The target was an anti-sigma factor antagonist from Glycomycetaceae.

Target sequence: MGQDTLQPARRDGVRGTSGDGAPEPELGLGLSTVGDYAVISVTGEIDMYTAPQLREAVRQLSSEGRMRVAIDLTPTEFCDSTGLGVLIGARRRLSDAGGSLVVVCANPRIRKLLDLTGLDKVLDVREAVPGE

Starting minibinder sequence: SKKEREKLKRIKELRKEARKLVLEIIDLTEKAGEEARKYLAMLHEEPDDNLKKFFKEKEKIILKELKEKHPELYKVFKKFFKVINEDLEVRAQ

Backbone model:
Amino acid sequence: MGQDTLQPARRDGVRGTSGDGAPEPELGLGLSTVGDYAVISVTGEIDMYTAPQLREAVRQLSSEGRMRVAIDLTPTEFCDSTGLGVLIGARRRLSDAGGSLVVVCANPRIRKLLDLTGLDKVLDVREAVPGE
Amino acid sequence: SKKEREKLKRIKELRKEARKLVLEIIDLTEKAGEEARKYLAMLHEEPDDNLKKFFKEKEKIILKELKEKHPELYKVFKKFFKVINEDLEVRAQ
């Protein structure tokens, strides 16, 4: 199953599954820490095919006790409504565990999607990681 | 392998087409007004671990409701689900 394409986030960066050379539309997940936040920096595209990797990365951080998570979409090339659904679920699970999720996004296309879906009322969207 | 490389190439093409169709859905939803926004929002729901089941359930609901209410949006969603279903079949090989 596509579980081999799900790479958990790590502190020293996450590589997308790659094997074949040519640039691929993959999800890259880099982990860092800013203040109290575990920051997942997302490169590439978030859609139905890649979003499970992001969901798993947040779940793993939560299972390791990292309860304040920021997902940085600044380097993200594209995010659609299916990708945003994973963010909503991650936010809910973190909140249920006593934590929080912040989404960092300055991209006007992604902001338009948030407005049309109403997700800007549910997600804590900011222009920068808290504590930068 | 060459066979796996061709499979990955096809998946990449299907993902690119799906993205194009989502952008069309966004544009049409904005023009159609508030009532249509719920169909776009259904795509934002958290997917199950079983992607085939998730998308098949959404396809059934969305296409049934759009067919008479929003014919232009129906056509684009129908294309979108066709692309998604093909992609999931290719991945299952």

Every structure described here, like every gain, loss or lack of effect, was computed rather than measured.

## Step 1: R5->E

The mutation R5->E reversed a charge in the binder's first helix, where the arginine had no lasting contact with the target. Computed binding was essentially unchanged, and the starting design remained the template for further mutations. The glutamate did not engage the target either, which probably explains why its charge mattered little. Elsewhere, binder V22 came to rest against target F78.

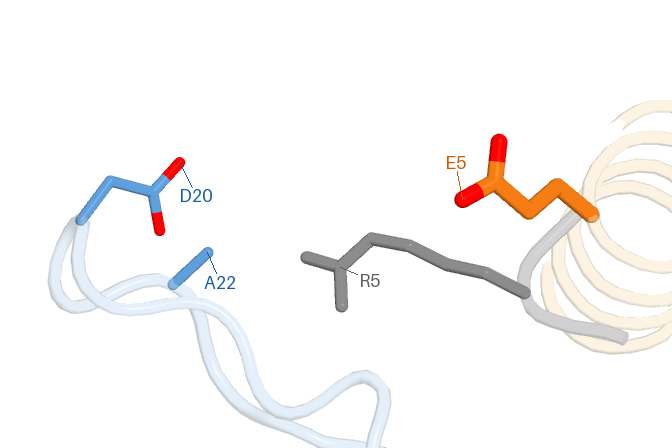
R5->E near target D20 and A22, with the old side chain in gray, the new one in orange and target residues in blue. In every panel, a dashed line is a polar contact in that particular model; the description keeps to bonds found in a majority of the models.

## Step 2: H44->A

Binder loop residue H44 lay against target S81 and L119 and shared a backbone hydrogen bond with target G85. With H44->A, the modelled interface improved, and the variant became the template. Alanine kept the hydrogen bond and the S81 contact, and touched target T117 instead of L119. Binder R37 also gained a salt bridge to target D115, while binder E30 left target L116. A small side chain may let the loop settle more comfortably against the target.

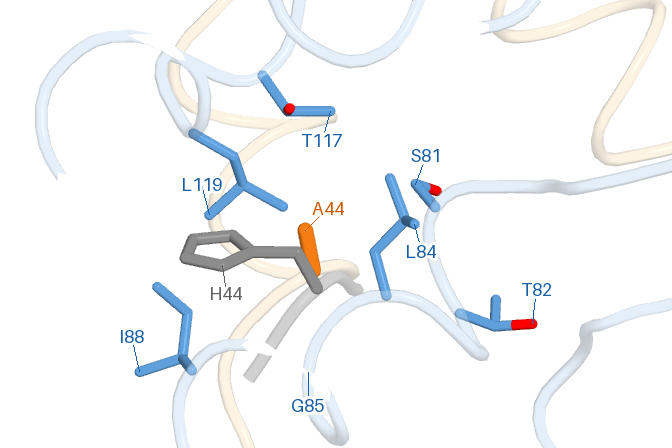
H44->A with target S81, G85, T117, L119 and their neighbors.

## Step 3: R15->V/E46->S

The pair R15->V/E46->S removed two binder charges. R15, in helix 1, had touched target E26 and Y49 and formed salt bridges with target E45 and D47. Loop residue E46 had touched target G85 and paired with target R93. Computed binding went down, and the template was kept. The variant could not be placed reliably on the target. Lost charge pairing is a plausible cause, but neither mutation can be singled out.

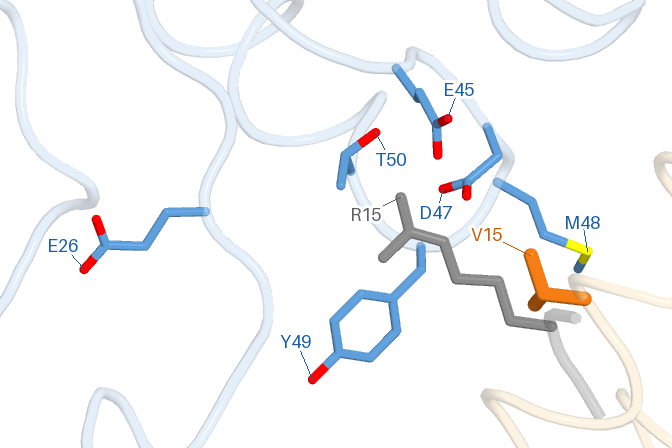
R15->V with target E26, E45, D47, Y49 and nearby residues.

## Step 4: L40->S

In binder helix 2, L40->S replaced a leucine that rested on target S81, L116 and T117. By the model, the variant was far less likely to bind, and it was set aside. No dependable bound arrangement emerged. Serine is short and polar, so it probably could not cover the nonpolar surface that leucine had buried.

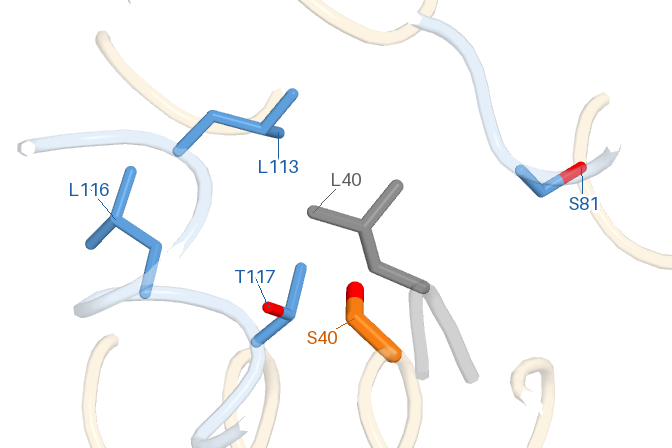
L40->S with target S81, L113, L116 and T117.

## Step 5: R91->M

R91->M changed a residue in binder helix 4 that leaned on target Y49. Computed binding went up, and the mutation joined the template. Methionine still met Y49, and its flexible, uncharged chain may suit the aromatic ring better. Elsewhere, binder E30 regained target L116 and binder A44 reached target L84, although binder R15 lost its salt bridges to target E45 and D47.

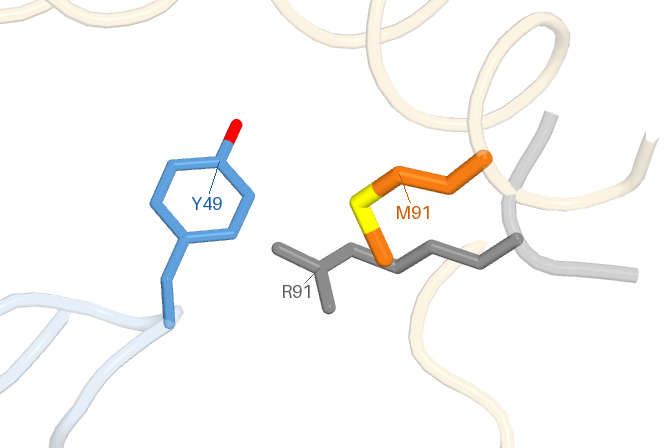
R91->M beside target Y49.

## Step 6: L51->F/F80->I

L51->F/F80->I altered two hydrophobic binder residues. L51, in helix 3, had only grazed target M48, while F80, in helix 4, had lain against target T82. The modelled interface deteriorated sharply, and neither mutation was kept. The binder's placement became too uncertain to assign contacts. The new shapes may have disturbed packing at the interface or between the binder's helices, but their separate effects are unknown.

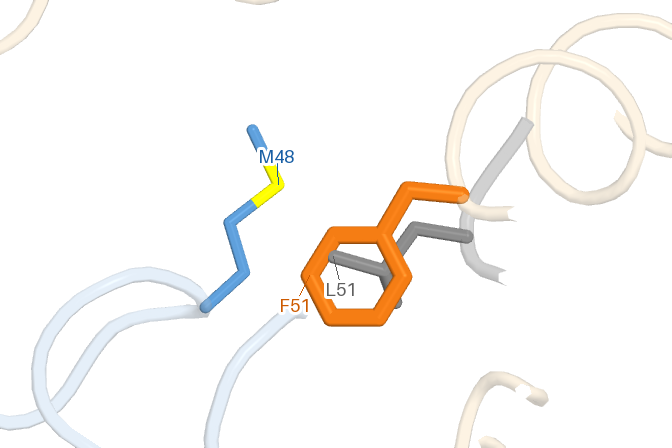
L51->F beside target M48.

## Step 7: V22->F

V22->F enlarged a side chain in binder helix 1 that touched target D80. Computed binding went up markedly, making this the new template. Phenylalanine spanned target F78, D80, S81 and L113, which suggests that its ring filled a partly hydrophobic space beyond the reach of valine.

Other contacts shifted too. Binder I11 met target Y49, binder R15 recovered its salt bridge to target D47, and the backbone of binder L43 formed a hydrogen bond to target S81. Binder L40 and A44 both left S81, and A44 lost its backbone bond to target G85.

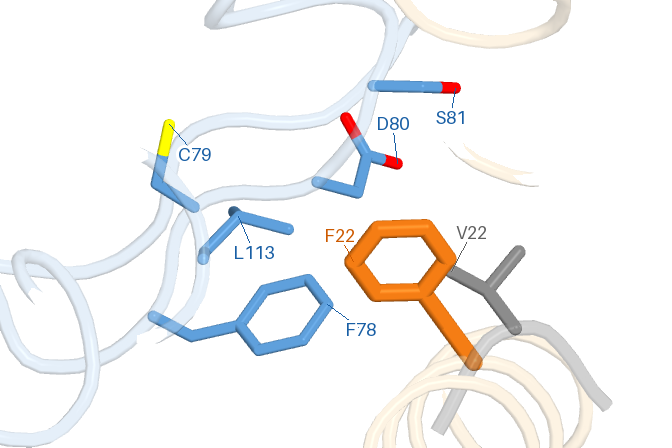
V22->F with target F78, C79, D80, S81 and L113.

## Step 8: R19->K/F80->Y

Two conservative mutations came together in R19->K/F80->Y. Binder R19, in helix 1, had touched target F78 and formed a salt bridge with target E45, but also sat near the positive charge of target R109. Binder F80 had no persistent target contact in this template. The model rated the variant more likely to bind, and both mutations were carried forward.

Lysine preserved the E45 and F78 interactions without the close approach to R109. Tyrosine brushed target D80 and S81, and binder L43 lost its hydrogen bond to S81. Reduced repulsion, a hydroxyl near polar residues, or both could account for the gain.

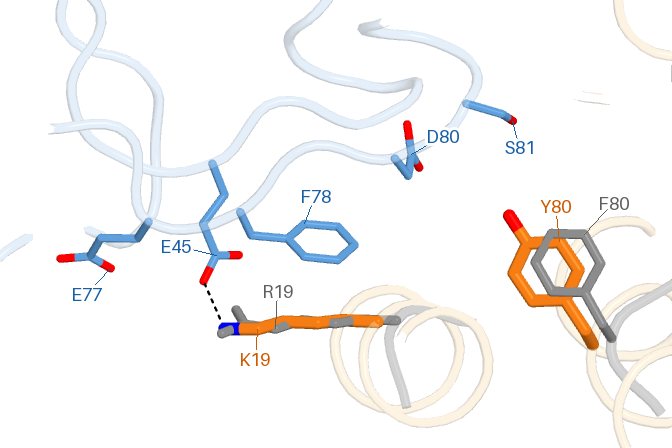
R19->K/F80->Y with target E45, E77, F78, D80 and S81.

## Step 9: E30->S

Binder E30, in helix 1, lay against target K112 and L116 and formed a salt bridge with the lysine. After E30->S, computed binding held roughly level, and the template stood. Serine retained only the L116 contact. The bridge apparently contributed little, as often happens when water competes for both charges.

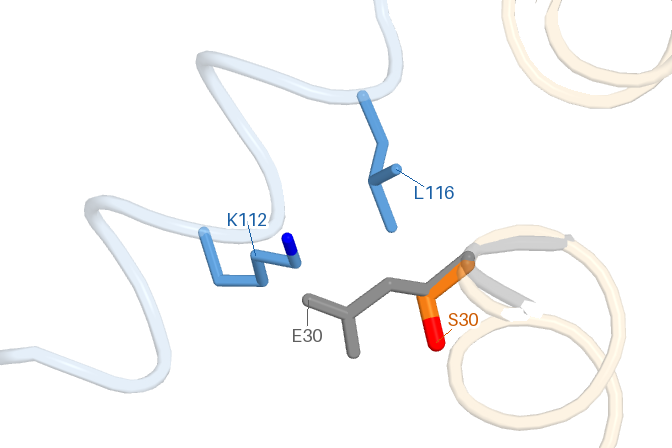
E30->S with target K112 and L116.

## Step 10: E45->S

E45->S shortened the binder's own E45, a loop residue in glancing contact with target G85 and I88. The modelled interface neither improved nor deteriorated appreciably, so the mutation was not adopted. Serine skimmed the same two residues, suggesting that little depended on length or charge here.

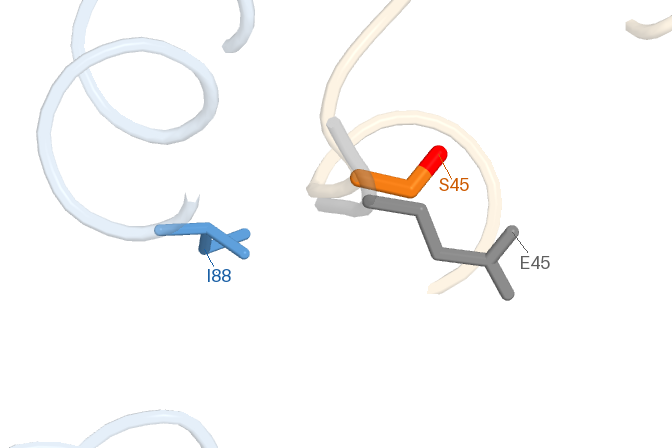
Binder mutation E45->S beside target I88.

## Step 11: R37->K

R37->K exchanged one basic residue for another in binder helix 2, where arginine paired with target D115 and rested on target L116. By the model, the variant was about as likely to bind, and the template kept arginine. Lysine reproduced both interactions, presumably because it too carries a positive charge on a long hydrocarbon stem.

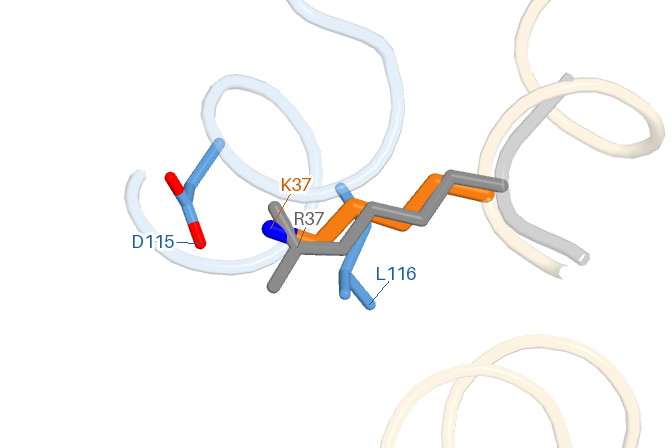
R37->K with target D115 and L116.

## Step 12: I11->M

In binder helix 1, I11->M replaced a branched side chain that touched target Y49. Computed binding hardly moved, leaving the template as it was. Methionine made the same contact, so either nonpolar shape seemed adequate beside the ring.

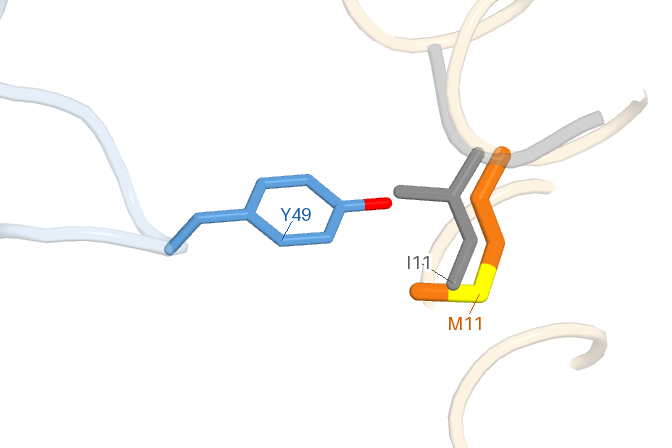
I11->M beside target Y49.

## Step 13: F55->N

F55->N put a small amide in binder helix 3, where phenylalanine had pressed against target T82. The modelled interface deteriorated, and the mutation was dropped. Asparagine made no sustained contact with the target. It was probably too short and polar to cover the threonine, and the ring may also have supported the binder's own fold.

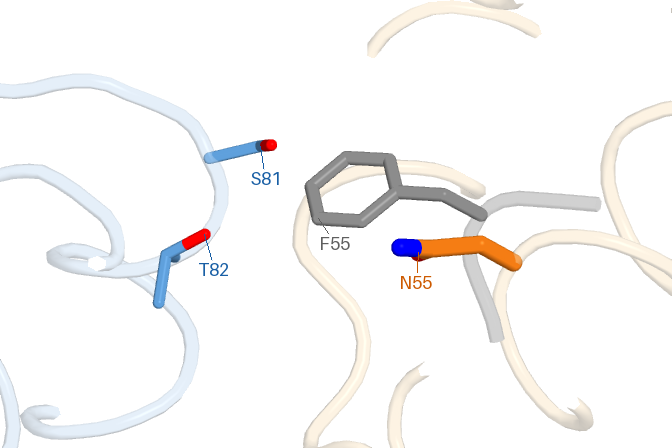
F55->N with target S81 and T82.

## Step 14: L88->K

Binder L88, in helix 4, sat against target M48. With L88->K, computed binding went down steeply, and the template retained leucine. Lysine still reached M48, but binder M91 no longer did. Binder F55 also lost target T82, and binder E46 lost its salt bridge to target R93. Burying a charge beside methionine is costly, and accommodating it may have loosened the surrounding interface.

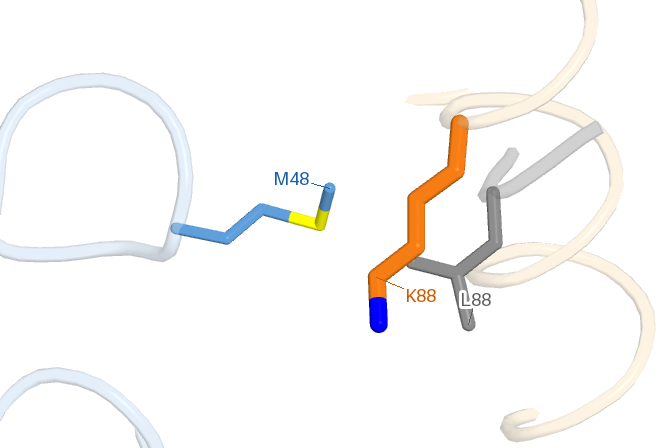
L88->K beside target M48.

## Step 15: R5->Y

R5->Y placed an aromatic ring at binder position 5, where arginine still lacked a stable target contact. The effect on computed binding was neutral, and the template was unchanged. Tyrosine, like glutamate before it, found no lasting partner, consistent with a position outside the interface.

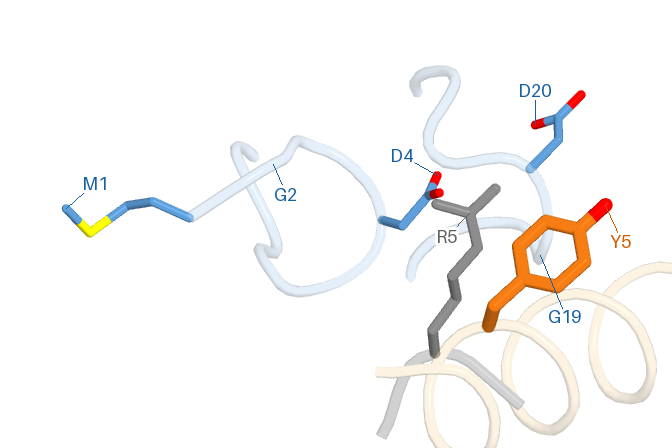
R5->Y with target M1, G2, D4, G19 and D20.

## Step 16: E4->W

E4->W changed the adjacent residue in binder helix 1, which also had no regular contact with the target. The model found the variant about equally likely to bind, and it was not taken forward. Tryptophan formed a hydrogen bond to the backbone of target G21 and lay against target A22 and P23, while binder L40 gained target L113. The glycine-rich stretch around G21 may be flexible, in which case holding it still could offset the added contacts.

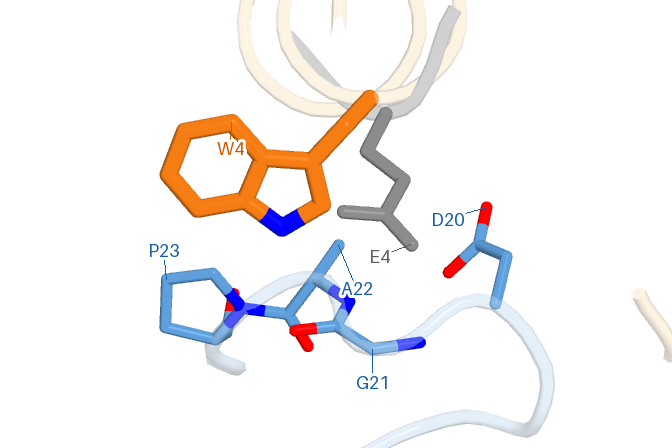
E4->W with target D20, G21, A22 and P23, with the old binder superimposed on the new pose.

## Step 17: F22->Y

F22->Y added a hydroxyl to the binder ring lodged among target F78, D80, S81 and L113. Computed binding stayed much the same, and phenylalanine remained in the template. Tyrosine kept those contacts and added hydrogen bonds to the backbone and side chain of S81. These may only have repaid the cost of removing water from the hydroxyl.

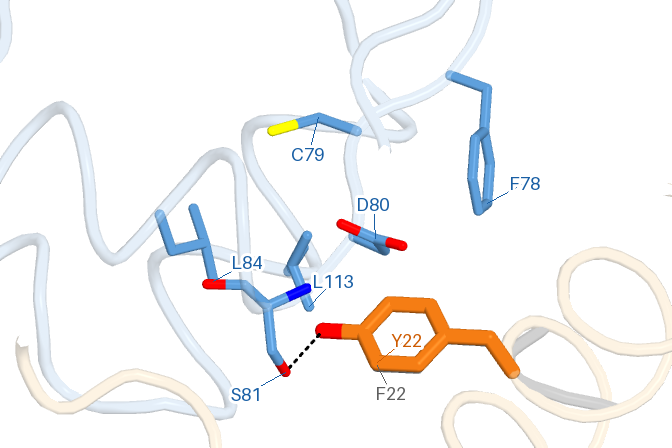
F22->Y with target F78, C79, D80, S81, L84 and L113.

## The final design and the target's preferences

The best design was the template established in step 8, carrying R19->K/V22->F/H44->A/F80->Y/R91->M. By the model, it was far more likely to bind than the starting design, and its interface was predicted with confidence.

Final sequence: SKKEREKLKRIKELRKEAKKLFLEIIDLTEKAGEEARKYLAMLAEEPDDNLKKFFKEKEKIILKELKEKHPELYKVFKKYFKVINEDLEVMAQ

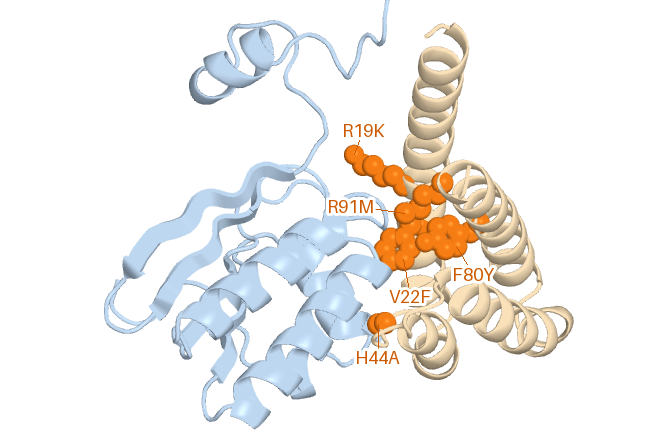
The final complex, with the target in pale blue, the binder in pale orange and side chains that differ from the start as orange spheres.

The predictions favored an interface carried by nonpolar side chains. Binder position 22 did best with an aromatic ring, phenylalanine or tyrosine, against target F78, D80, S81 and L113. Leucine was preferred at binder position 40 against target L116 and T117, phenylalanine at 55 against target T82, and leucine at 88 against target M48. Methionine outperformed arginine at 91 beside target Y49, and the small alanine outperformed histidine at loop position 44.

Around these contacts, the favored models matched charges: binder R15 with target E26 and D47, binder K19 with target E45, either arginine or lysine at binder position 37 with target D115, and binder E46 with target R92 and R93. The evidence for binder positions 15, 19, 46 and 80 came only from paired mutations, and the salt bridge from binder E30 appeared dispensable. The mutations tried at binder positions 4, 5, 11 and 45 made little computed difference, even when they added contacts.

The predictions argued against the combinations R15->V/E46->S and L51->F/F80->I. The clearest changes to avoid were those that made a hydrophobic contact polar: asparagine at binder position 55 and, above all, serine at 40 or lysine at 88.